Q: The target is a DUF192 domain-containing protein from a Patescibacteria bacterium.

Its sequence: MKKYLLSFLALSIIGLVGCSPRDVESIDEETLKGSGMDMISLVSPNNKIRKLAVEIADTPNERIQGLMFRKELKENQGMLFVFTQPQVLSFWMKNTLIPLDIIFFDANKEFVSAMTMQPCEADPCPSYKSERATVYALEVGEGFIERNGVARGWKLGN

The starting minibinder: QYFDFGEVFRVIFGEKNPELFKFFKDELKGIKTEEEFIDFMKKNFHFVDDEVLEAMKKAMKKMAQ

The predicted pose of the binder on its target:
């Protein structure tokens, strides 16, 4: 992706500076400090690294809250759900106001399945299930899977 | 005998997400029993497991003091 250059010519320097290619790969650890988020990586089969700033949901209270009522999620941000036991995970989008992509990884941190999920404000809400036993679920903004080509062979990094 | 299940809910989730509490405030007022609160939690949240139920019991004990 081309980096944003010379906003000087195309516009008053202003609001469009943030319209660069969403600098997902330029996440700064210092910027994350104090934000309540951690840096994680996705690794392609060709060992290309994709970094994300995520909230970790690894306690019961965090997992049941998820991203409910969030009105926005930046392109390079998400939530990583962590479970202690491998299982077929089943997610819903009840009271989740923005569309999300979800990516499931097994205990070896290997890609299992991924899908796009739509907001749901009224029962019944559809379930979105992993195709087999998993321990990690990464929720990111809608379109992340397609934009990055996340598929079989990808891994959750350290 | 009469628990304020809005306070049980607040103790479980803390105050980090005030929109969560605001959204459920009126429904929580209508809850009269522990069984109704468990049903409310399972209806509205995924992954309501034994750890969540234990946090609820702990909150109720604290409020009884």
């Amino acid at each position: 992706m081309k980096k944003y250059l010379l906003s000087f010519l195309a516009l008053s320097i202003i609001g469009l500076v943030g319209c660069s290619p969403r600098d997902v790969e330029s996440i700064d650890e210092e910027t994350l400090k104090g934000s309540g988020m951690d840096m994680i990586s996705l690794v392609s089969p060709n060992n290309k690294i994709r970094k994300l700033a995520v909230e970790i949901a690894d306690t019961p209270n965090e997992r049941i809250q998820g991203l409910m009522f969030r009105k926005e999620l930046k392109e390079n941000q998400g939530m990583l759900f962590v479970f202690t036991q491998p299982q077929v995970l089943s997610f819903w989008m009840k009271n989740t106001l923005i569309p999300l992509d979800i990516i499931f990884f097994d205990a070896n941190k290997e890609f299992v399945s991924a899908m796009t999920m739509q907001p749901c404000e009224a029962d019944p809400c559809p379930s979105y299930k992993s195709e087999r036993a998993t321990v990690y679920a990464l929720e990111v903004g809608e379109g992340f899977i397609e934009r990055n080509g996340v598929a079989r062979g990808w891994k959750l990094g350290n | 005998q009469y628990f304020d299940f809005g306070e049980v809910f607040r103790v479980i989730f803390g105050e980090k997400n005030p929109e969560l509490f605001k959204f459920f405030k009126d429904e929580l007022k209508g809850i009269k029993t522990e069984e109704e609160f468990i049903d409310f939690m399972k209806k509205n949240f995924h992954f309501v497991d034994d750890e969540v139920l234990e946090a609820m019991k702990k909150a109720m004990k604290k409020m009884a003091q």

All structures and outcomes discussed here are computed predictions, not laboratory measurements.

Good or bad for binding: Phe45Asp with Phe47Met in the binder?

A: Bad, by prediction, so the starting sequence remains the working design. Both residues sit in a binder loop, where Phe45 rests against the target's Ile64 and Met68, and Phe47 against its Arg63, Phe83 and Phe91. The variant cannot be placed reliably on the target. Putting a charged aspartate against nonpolar side chains is a plausible cause, though the two substitutions cannot be separated.

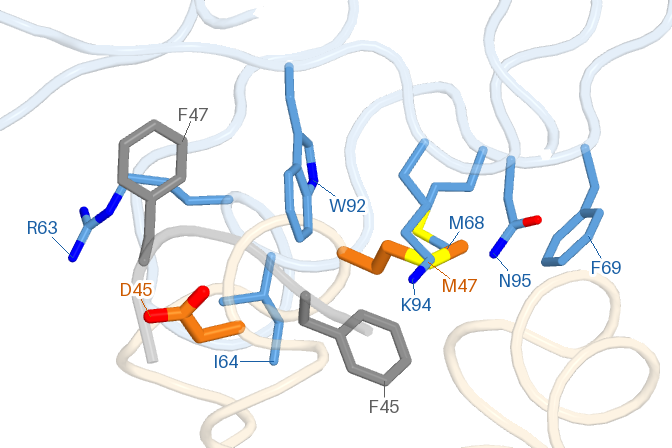
Phe45Asp and Phe47Met overlaid on the earlier pose, with old side chains in gray, new ones in orange, and target residues, including Arg63, Ile64 and Met68, in blue. Only one of the repeated predictions is pictured each time, with dashes for its possible hydrogen bonds; the text counts only contacts that most of the models share.

Q: Will Leu20Val let the binder engage the target more strongly?

A: No, about as strongly in the prediction, and the working design keeps leucine. From helix 2, Leu20 reaches the target's Gln65, Met68 and Phe69, while the shorter valine reaches only Phe69. The other two contacts appear to add little here.

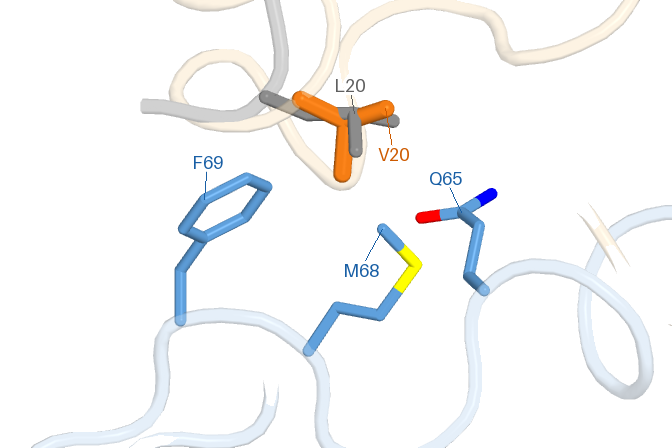
Leu20Val beside target Gln65, Met68 and Phe69.

Q: Would Asn17Met with Phe47Leu hurt how this binder sticks to the target?

A: Yes, it's predicted to hurt, and neither is kept. Binder Asn17, in a loop, only grazes target Gln65 and Met68, whereas Phe47 lies against target Arg63, Phe83 and Phe91. The pair gives up a polar amide and an aromatic ring, but with no dependable model of the new complex, it is unclear which loss matters.

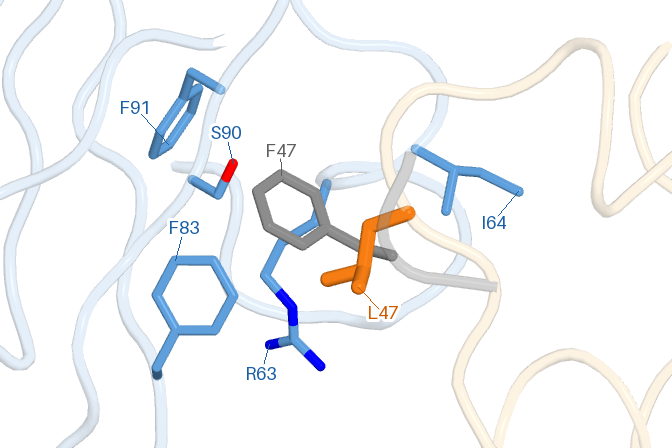
Phe47Leu overlaid on the earlier pose, near target Arg63, Phe83 and Phe91.

Q: Does Phe24Met with Glu51Arg impair binding?

A: Yes, predicted binding is impaired, so the working design stands. Phe24 in helix 2 hardly meets target Asn95, but Glu51 in helix 4 leans on target Pro60 and forms a salt bridge with Arg63. The variant's placement is uncertain. Arginine would turn that attraction into repulsion between positive charges, a likely cost, although Phe24Met may contribute.

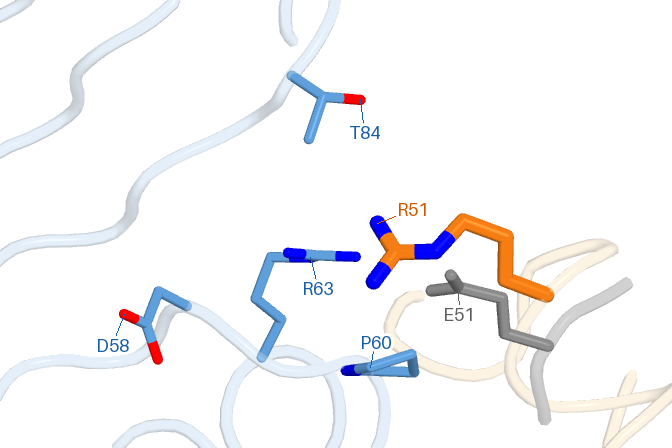
Glu51Arg overlaid on the earlier pose, near target Asp58, Pro60 and Arg63.

Q: With Ile12Leu, does the binder become less sticky toward the target?

A: No, it should be about equally sticky, and isoleucine stays. Ile12 in helix 1 makes a backbone hydrogen bond to target Asn61, while leucine only brushes that residue. The side chains are alike in size and hydrophobicity, and the bond seems dispensable.

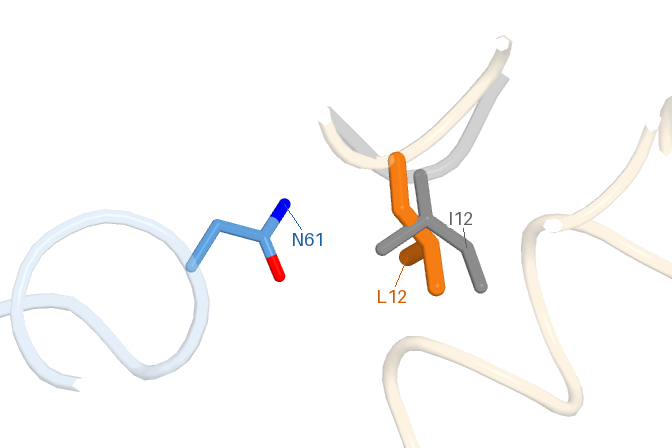
Ile12Leu beside target Asn61.

Q: Good or bad for binding: Phe23His with Lys43Gln?

A: Neither good nor bad, as modelled, and the pair is not adopted. In helix 2, His23 retains phenylalanine's contact with target Phe69 but loses the one with Asn95. In helix 3, Gln43 preserves the hydrogen bond to target Lys94, understandably, since that bond comes from the binder's backbone.

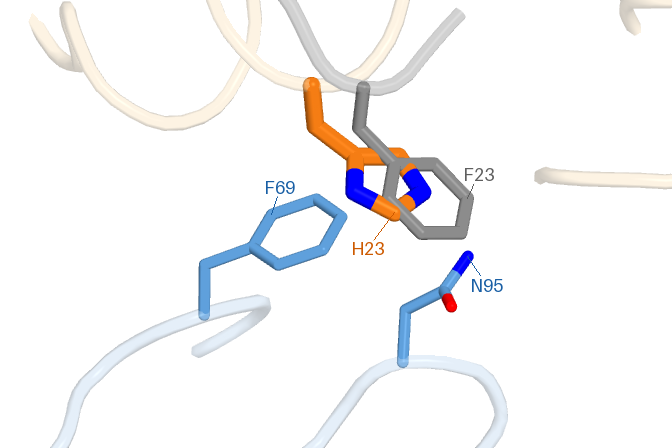
Phe23His beside target Phe69 and Asn95.

Q: Will Ala55Met let the binder engage the target more strongly?

A: Yes, more strongly, according to the prediction. Ala55 in helix 4 has no consistent contact with the target, while methionine reaches Pro60 and Asn61 on a target helix. Its long, flexible side chain probably covers surface that alanine is too short to reach. This variant becomes the working design.

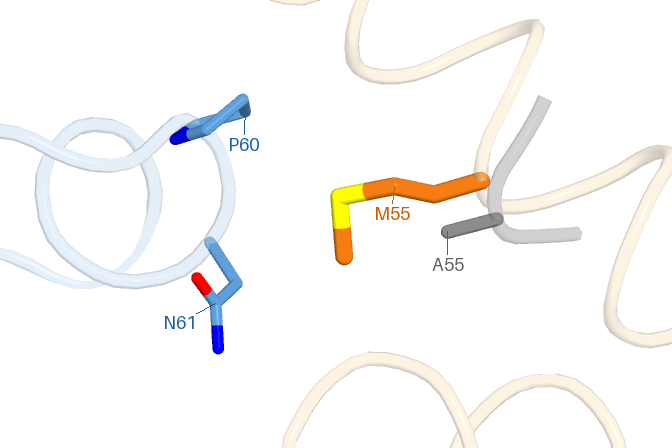
Ala55Met beside target Pro60 and Asn61.

Q: Would Asn17His with Glu51Ile hurt how the binder sticks?

A: Yes, it's expected to hurt, and both are dropped. Binder Asn17 has only a glancing contact with target Gln65 and Met68, while Glu51 meets target Pro60 and pairs with Arg63. No trustworthy bound arrangement emerges for the variant. Isoleucine cannot form the salt bridge, which suggests a role for the negative charge, though histidine may share the blame.

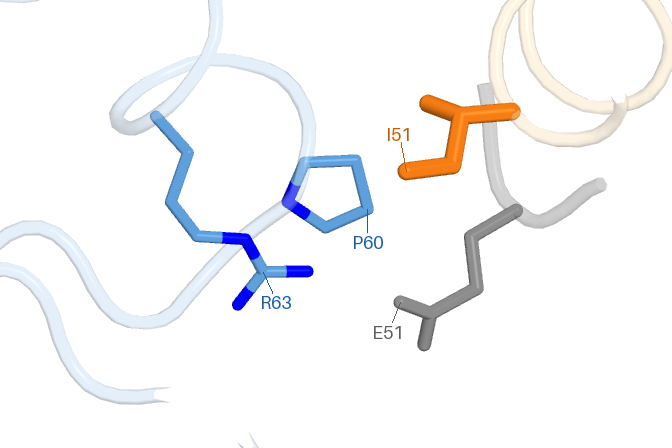
Glu51Ile beside target Pro60 and Arg63.

Q: Does Phe13Tyr with Phe24Thr impair binding?

A: Yes, computed binding is impaired, and both phenylalanines stay. In the working design, Phe13 in helix 1 covers target Ile64 and Gln65, and Phe24 in helix 2 now meets target Met68. The variant's position on the target is unresolved. Tyrosine adds a hydroxyl that may be costly to bury, and threonine removes much nonpolar bulk, so either could be responsible.

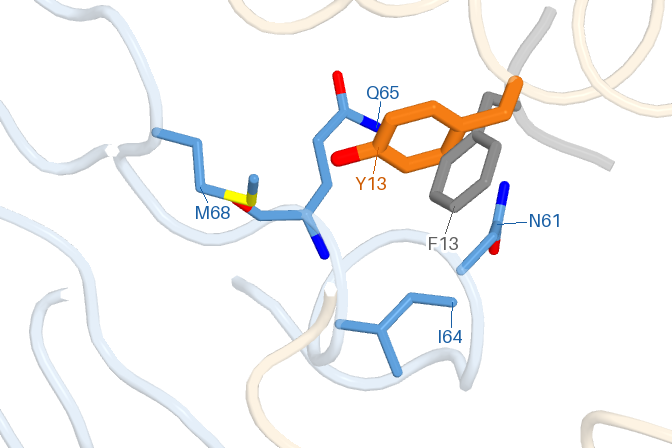
Phe13Tyr overlaid on the earlier pose, near target Ile64, Gln65 and Met68.

Q: With Asn17Ile and Phe24Leu, does the binder become less sticky?

A: Yes, far less sticky by prediction, so the pair is discarded. Binder Asn17 skims target Gln65 and Met68, and Phe24 rests on that same Met68. The new contacts cannot be modelled with confidence. Every variant replacing either residue has fared worse, hinting that they support the binder's shape, but neither has been changed alone.

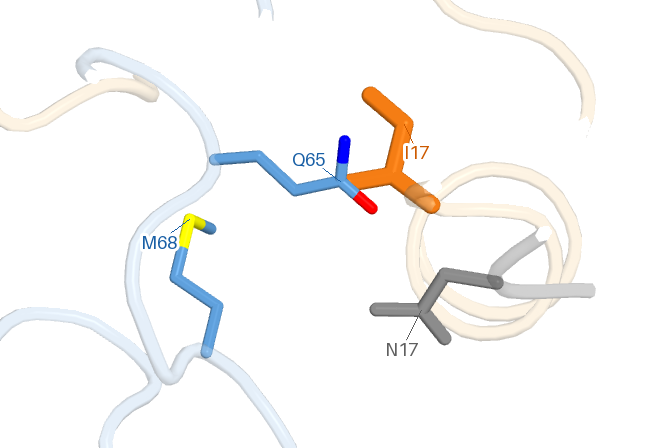
Asn17Ile overlaid on the earlier pose, near target Gln65 and Met68.

Q: Good or bad for binding: Ile12Glu?

A: Bad, in the prediction, and it is not kept. The backbone hydrogen bond to target Asn61 survives. However, binder Phe13 shifts from target Gln65 to Asn61, and binder Phe24 loses target Met68. Since leucine is tolerated at position 12, this part of helix 1 may need a nonpolar side chain to seat its neighbours.

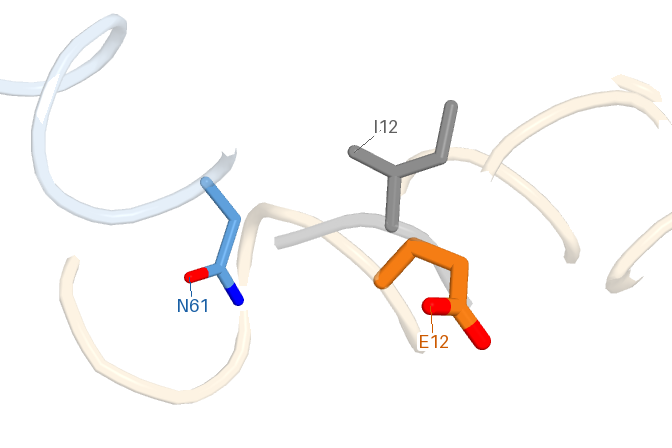
Ile12Glu beside target Asn61.

Q: Will Val52Leu let the binder engage the target more strongly?

A: No, about as strongly, as computed, so valine remains. Either side chain in helix 4 sits against target Pro60 and Ile64. The larger leucine finds no new partner, and binder Phe24 loses touch with target Met68. There seems to be room for an extra carbon but no reward for it.

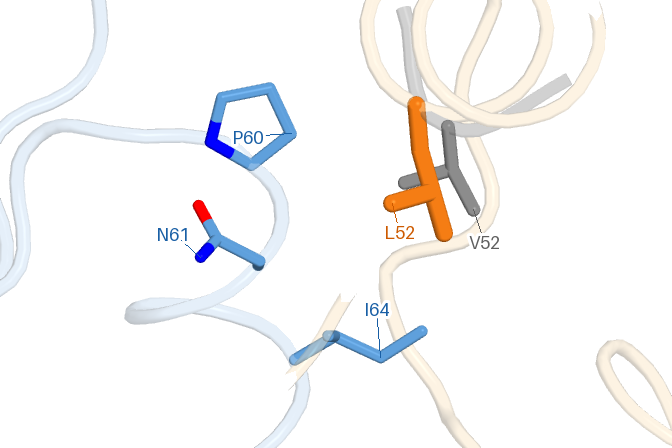
Val52Leu beside target Pro60, Asn61 and Ile64.

Q: Would Phe47Ile hurt how the binder sticks?

A: No, it should help, actually: predicted binding improves, and it joins the working design. The loop's phenylalanine lies against target Arg63, Phe83, Ser90 and Phe91, yet isoleucine holds no lasting contact. Elsewhere, binder Phe13 gains packing against target Asn61 and binder His46 against target Ser90, while binder Phe24 leaves target Met68. These contacts do not readily explain the gain.

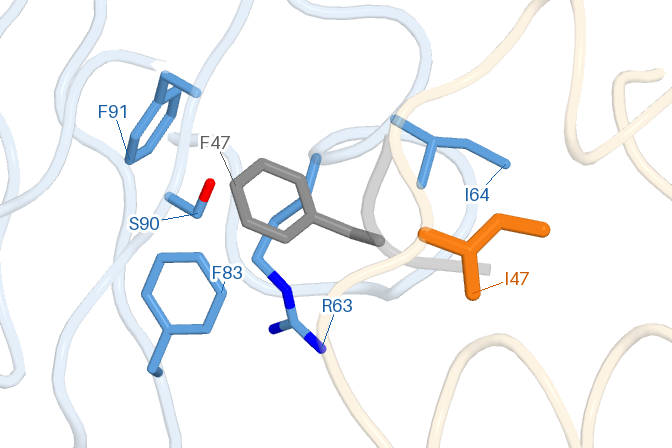
Phe47Ile near target Arg63, Phe83, Ser90 and Phe91.

Q: Does Met41Ile impair binding?

A: Yes, predicted binding is severely impaired, and methionine stays. Both side chains, in helix 3, scarcely reach target Ile64, but their surroundings rearrange. Binder Asn44 gains hydrogen bonds to target Lys94 and Asn95, and binder His46 a backbone bond to target Ile64. Meanwhile, binder Phe13 and Asn17 lose their hold on target Gln65, and binder Lys43 its bond to target Lys94. Isoleucine branches close to the backbone and may disturb how the binder's helices fit together.

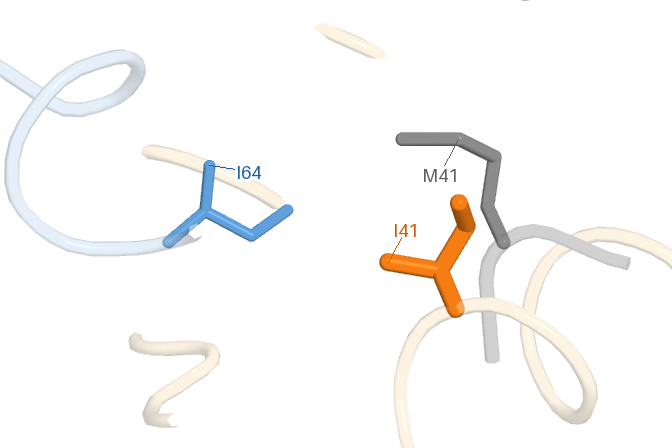
Met41Ile near target Ile64.

Q: With Asn44Ile and Phe45Trp, does the binder become less sticky?

A: Yes, it is modelled as much less sticky, and neither carries forward. Asn44 in helix 3 lightly touches target Met68, Trp92, Lys94 and Asn95, while the loop's Phe45 fits against target Ile64 and Met68. The variant has no convincing docked position. Tryptophan may be too bulky, and isoleucine gives up asparagine's side-chain hydrogen bonding, but their separate effects are unknown.

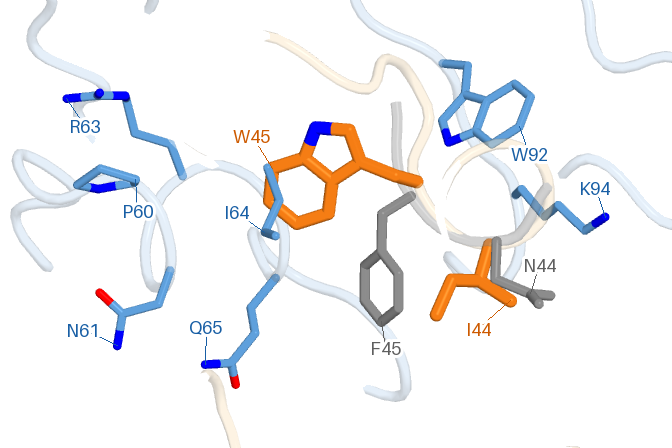
Asn44Ile and Phe45Trp overlaid on the earlier pose, near target Ile64, Trp92 and Lys94.

Q: Good or bad for binding: Phe23Leu?

A: Bad, by prediction, so the working design is unchanged. Phe23 in helix 2 spans target Phe69 and Asn95, whereas leucine meets only Phe69, and binder Phe13 also loses target Asn61. Histidine gives up Asn95 too, without evident cost in its paired variant, so that loss alone is an unlikely explanation.

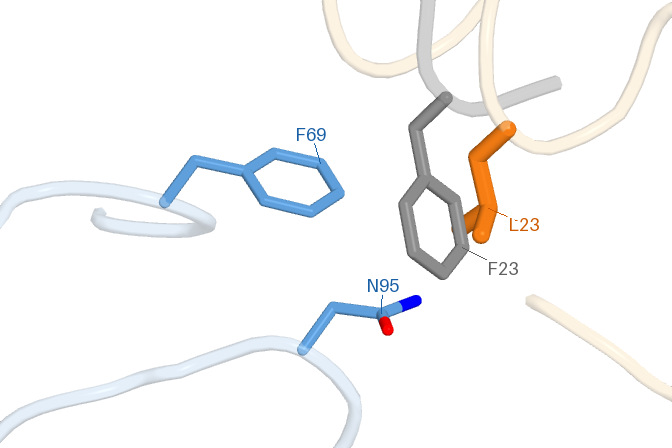
Phe23Leu beside target Phe69 and Asn95.

Q: Will Glu19Gln with Ile47Val let the binder engage the target more strongly?

A: Yes, more strongly in the model, and both enter the working design. In helix 2, Gln19 loses glutamate's contact with target Phe69. In the loop, Val47 nestles against target Arg63, Phe81, Phe83 and Phe91, where isoleucine has no steady hold.

Binder His46 gains a backbone hydrogen bond with target Ile64 and a contact with Gly66, giving up its bond to Ser90. Binder Asn44 replaces Lys43 in bonding to target Lys94, and binder Phe13 leaves target Gln65. The smaller valine plausibly lets the loop settle into the aromatic patch, though Gln19 may also contribute.

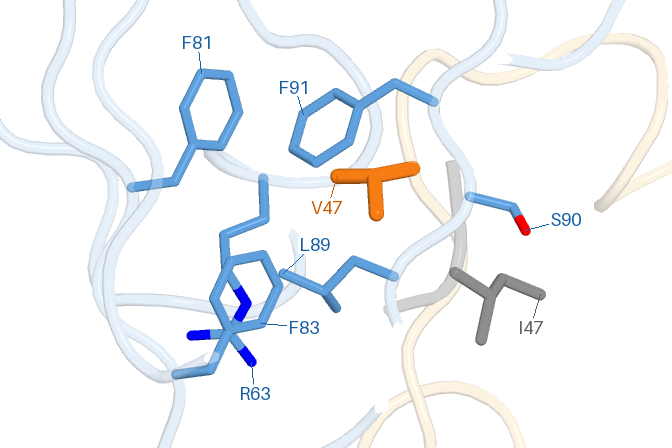
Ile47Val, with the old binder overlaid on the new pose, near target Arg63, Phe81, Phe83 and Phe91.

Q: Would Lys43Asp with Phe45Met hurt how the binder sticks?

A: No, it's predicted to help, and the working design takes both. At this stage, Lys43 in helix 3 lies against target Trp92 and makes a backbone hydrogen bond to it; aspartate keeps only the bond. In the loop, Met45 retains target Ile64 but loses Met68. The benefit may arise elsewhere, as binder Lys16 and Asn17 now meet target Asn61, with Asn17 hydrogen bonding to its backbone. Neither substitution can be credited alone.

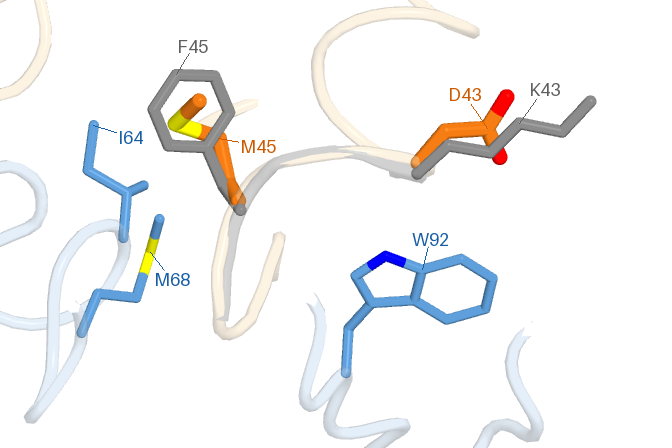
Lys43Asp and Phe45Met near target Ile64, Met68 and Trp92.

Q: Does Ile12Leu with Phe23Ile impair binding?

A: No, it improves predicted binding, and both are kept. Position 12 in helix 1 only brushes target Asn61 before and after. In helix 2, Ile23 holds target Phe69 but loses Asn95, and binder His46 loses a contact with target Met68. The contacts leave the improvement unexplained. Ile12Leu alone is neutral in the starting design, but may behave differently here.

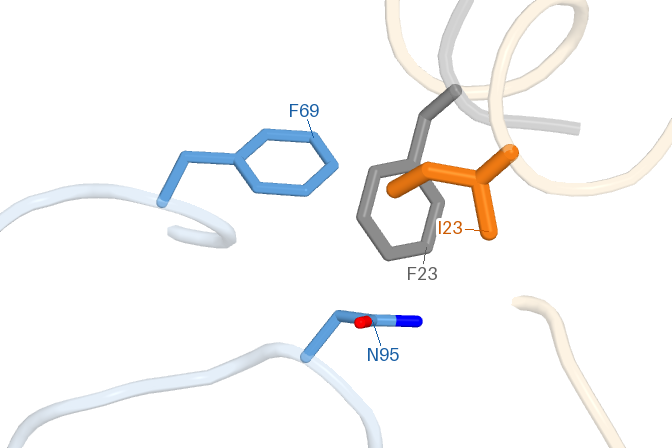
Phe23Ile beside target Phe69 and Asn95.

Q: Which design comes out best overall?

A: The current working design, carrying Ile12Leu, Glu19Gln, Phe23Ile, Lys43Asp, Phe45Met, Phe47Val and Ala55Met. Its predicted binding is far better than that of the starting design, and its interface is modelled with confidence.

Its sequence: QYFDFGEVFRVLFGEKNPQLFKIFKDELKGIKTEEEFIDFMKDNMHVVDDEVLEMMKKAMKKMAQ

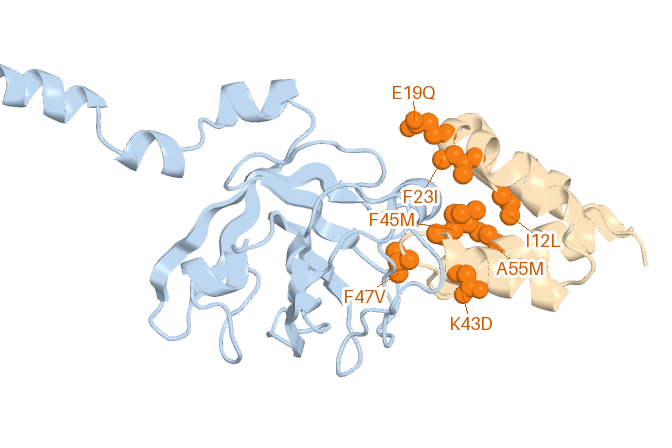
The whole final complex, with the target in pale blue, the binder in pale orange, and side chains that differ from the start as orange spheres.

Q: What does this target want from a binder?

A: The predictions favor nonpolar cover along the target's Pro60 to Gln65 helix and the loop after it. Binder Phe13, Leu20, Met45 and Val52 surround target Ile64, while Val52 and the long Met55 cover target Pro60. Binder Leu20 and Ile23 meet target Phe69, as does Gln19 in the final model.

They also favor a closely seated binder loop. The small, branched Val47 fits against target Phe81, Phe83 and Phe91. Binder His46 hydrogen bonds to the backbones of target Ile64 and Trp92 and to Glu139, and nearby binder Asn44 bonds to target Lys94. Acidic side chains suit target Arg63, which forms salt bridges with binder Asp49 and Glu51.

The predictions disfavor Ile12Glu, Phe23Leu and especially Met41Ile, each seen alone. With less certainty, because the evidence comes from pairs, they argue against aspartate or tryptophan at binder position 45, removing the negative charge at 51, and replacing Asn17 or Phe24.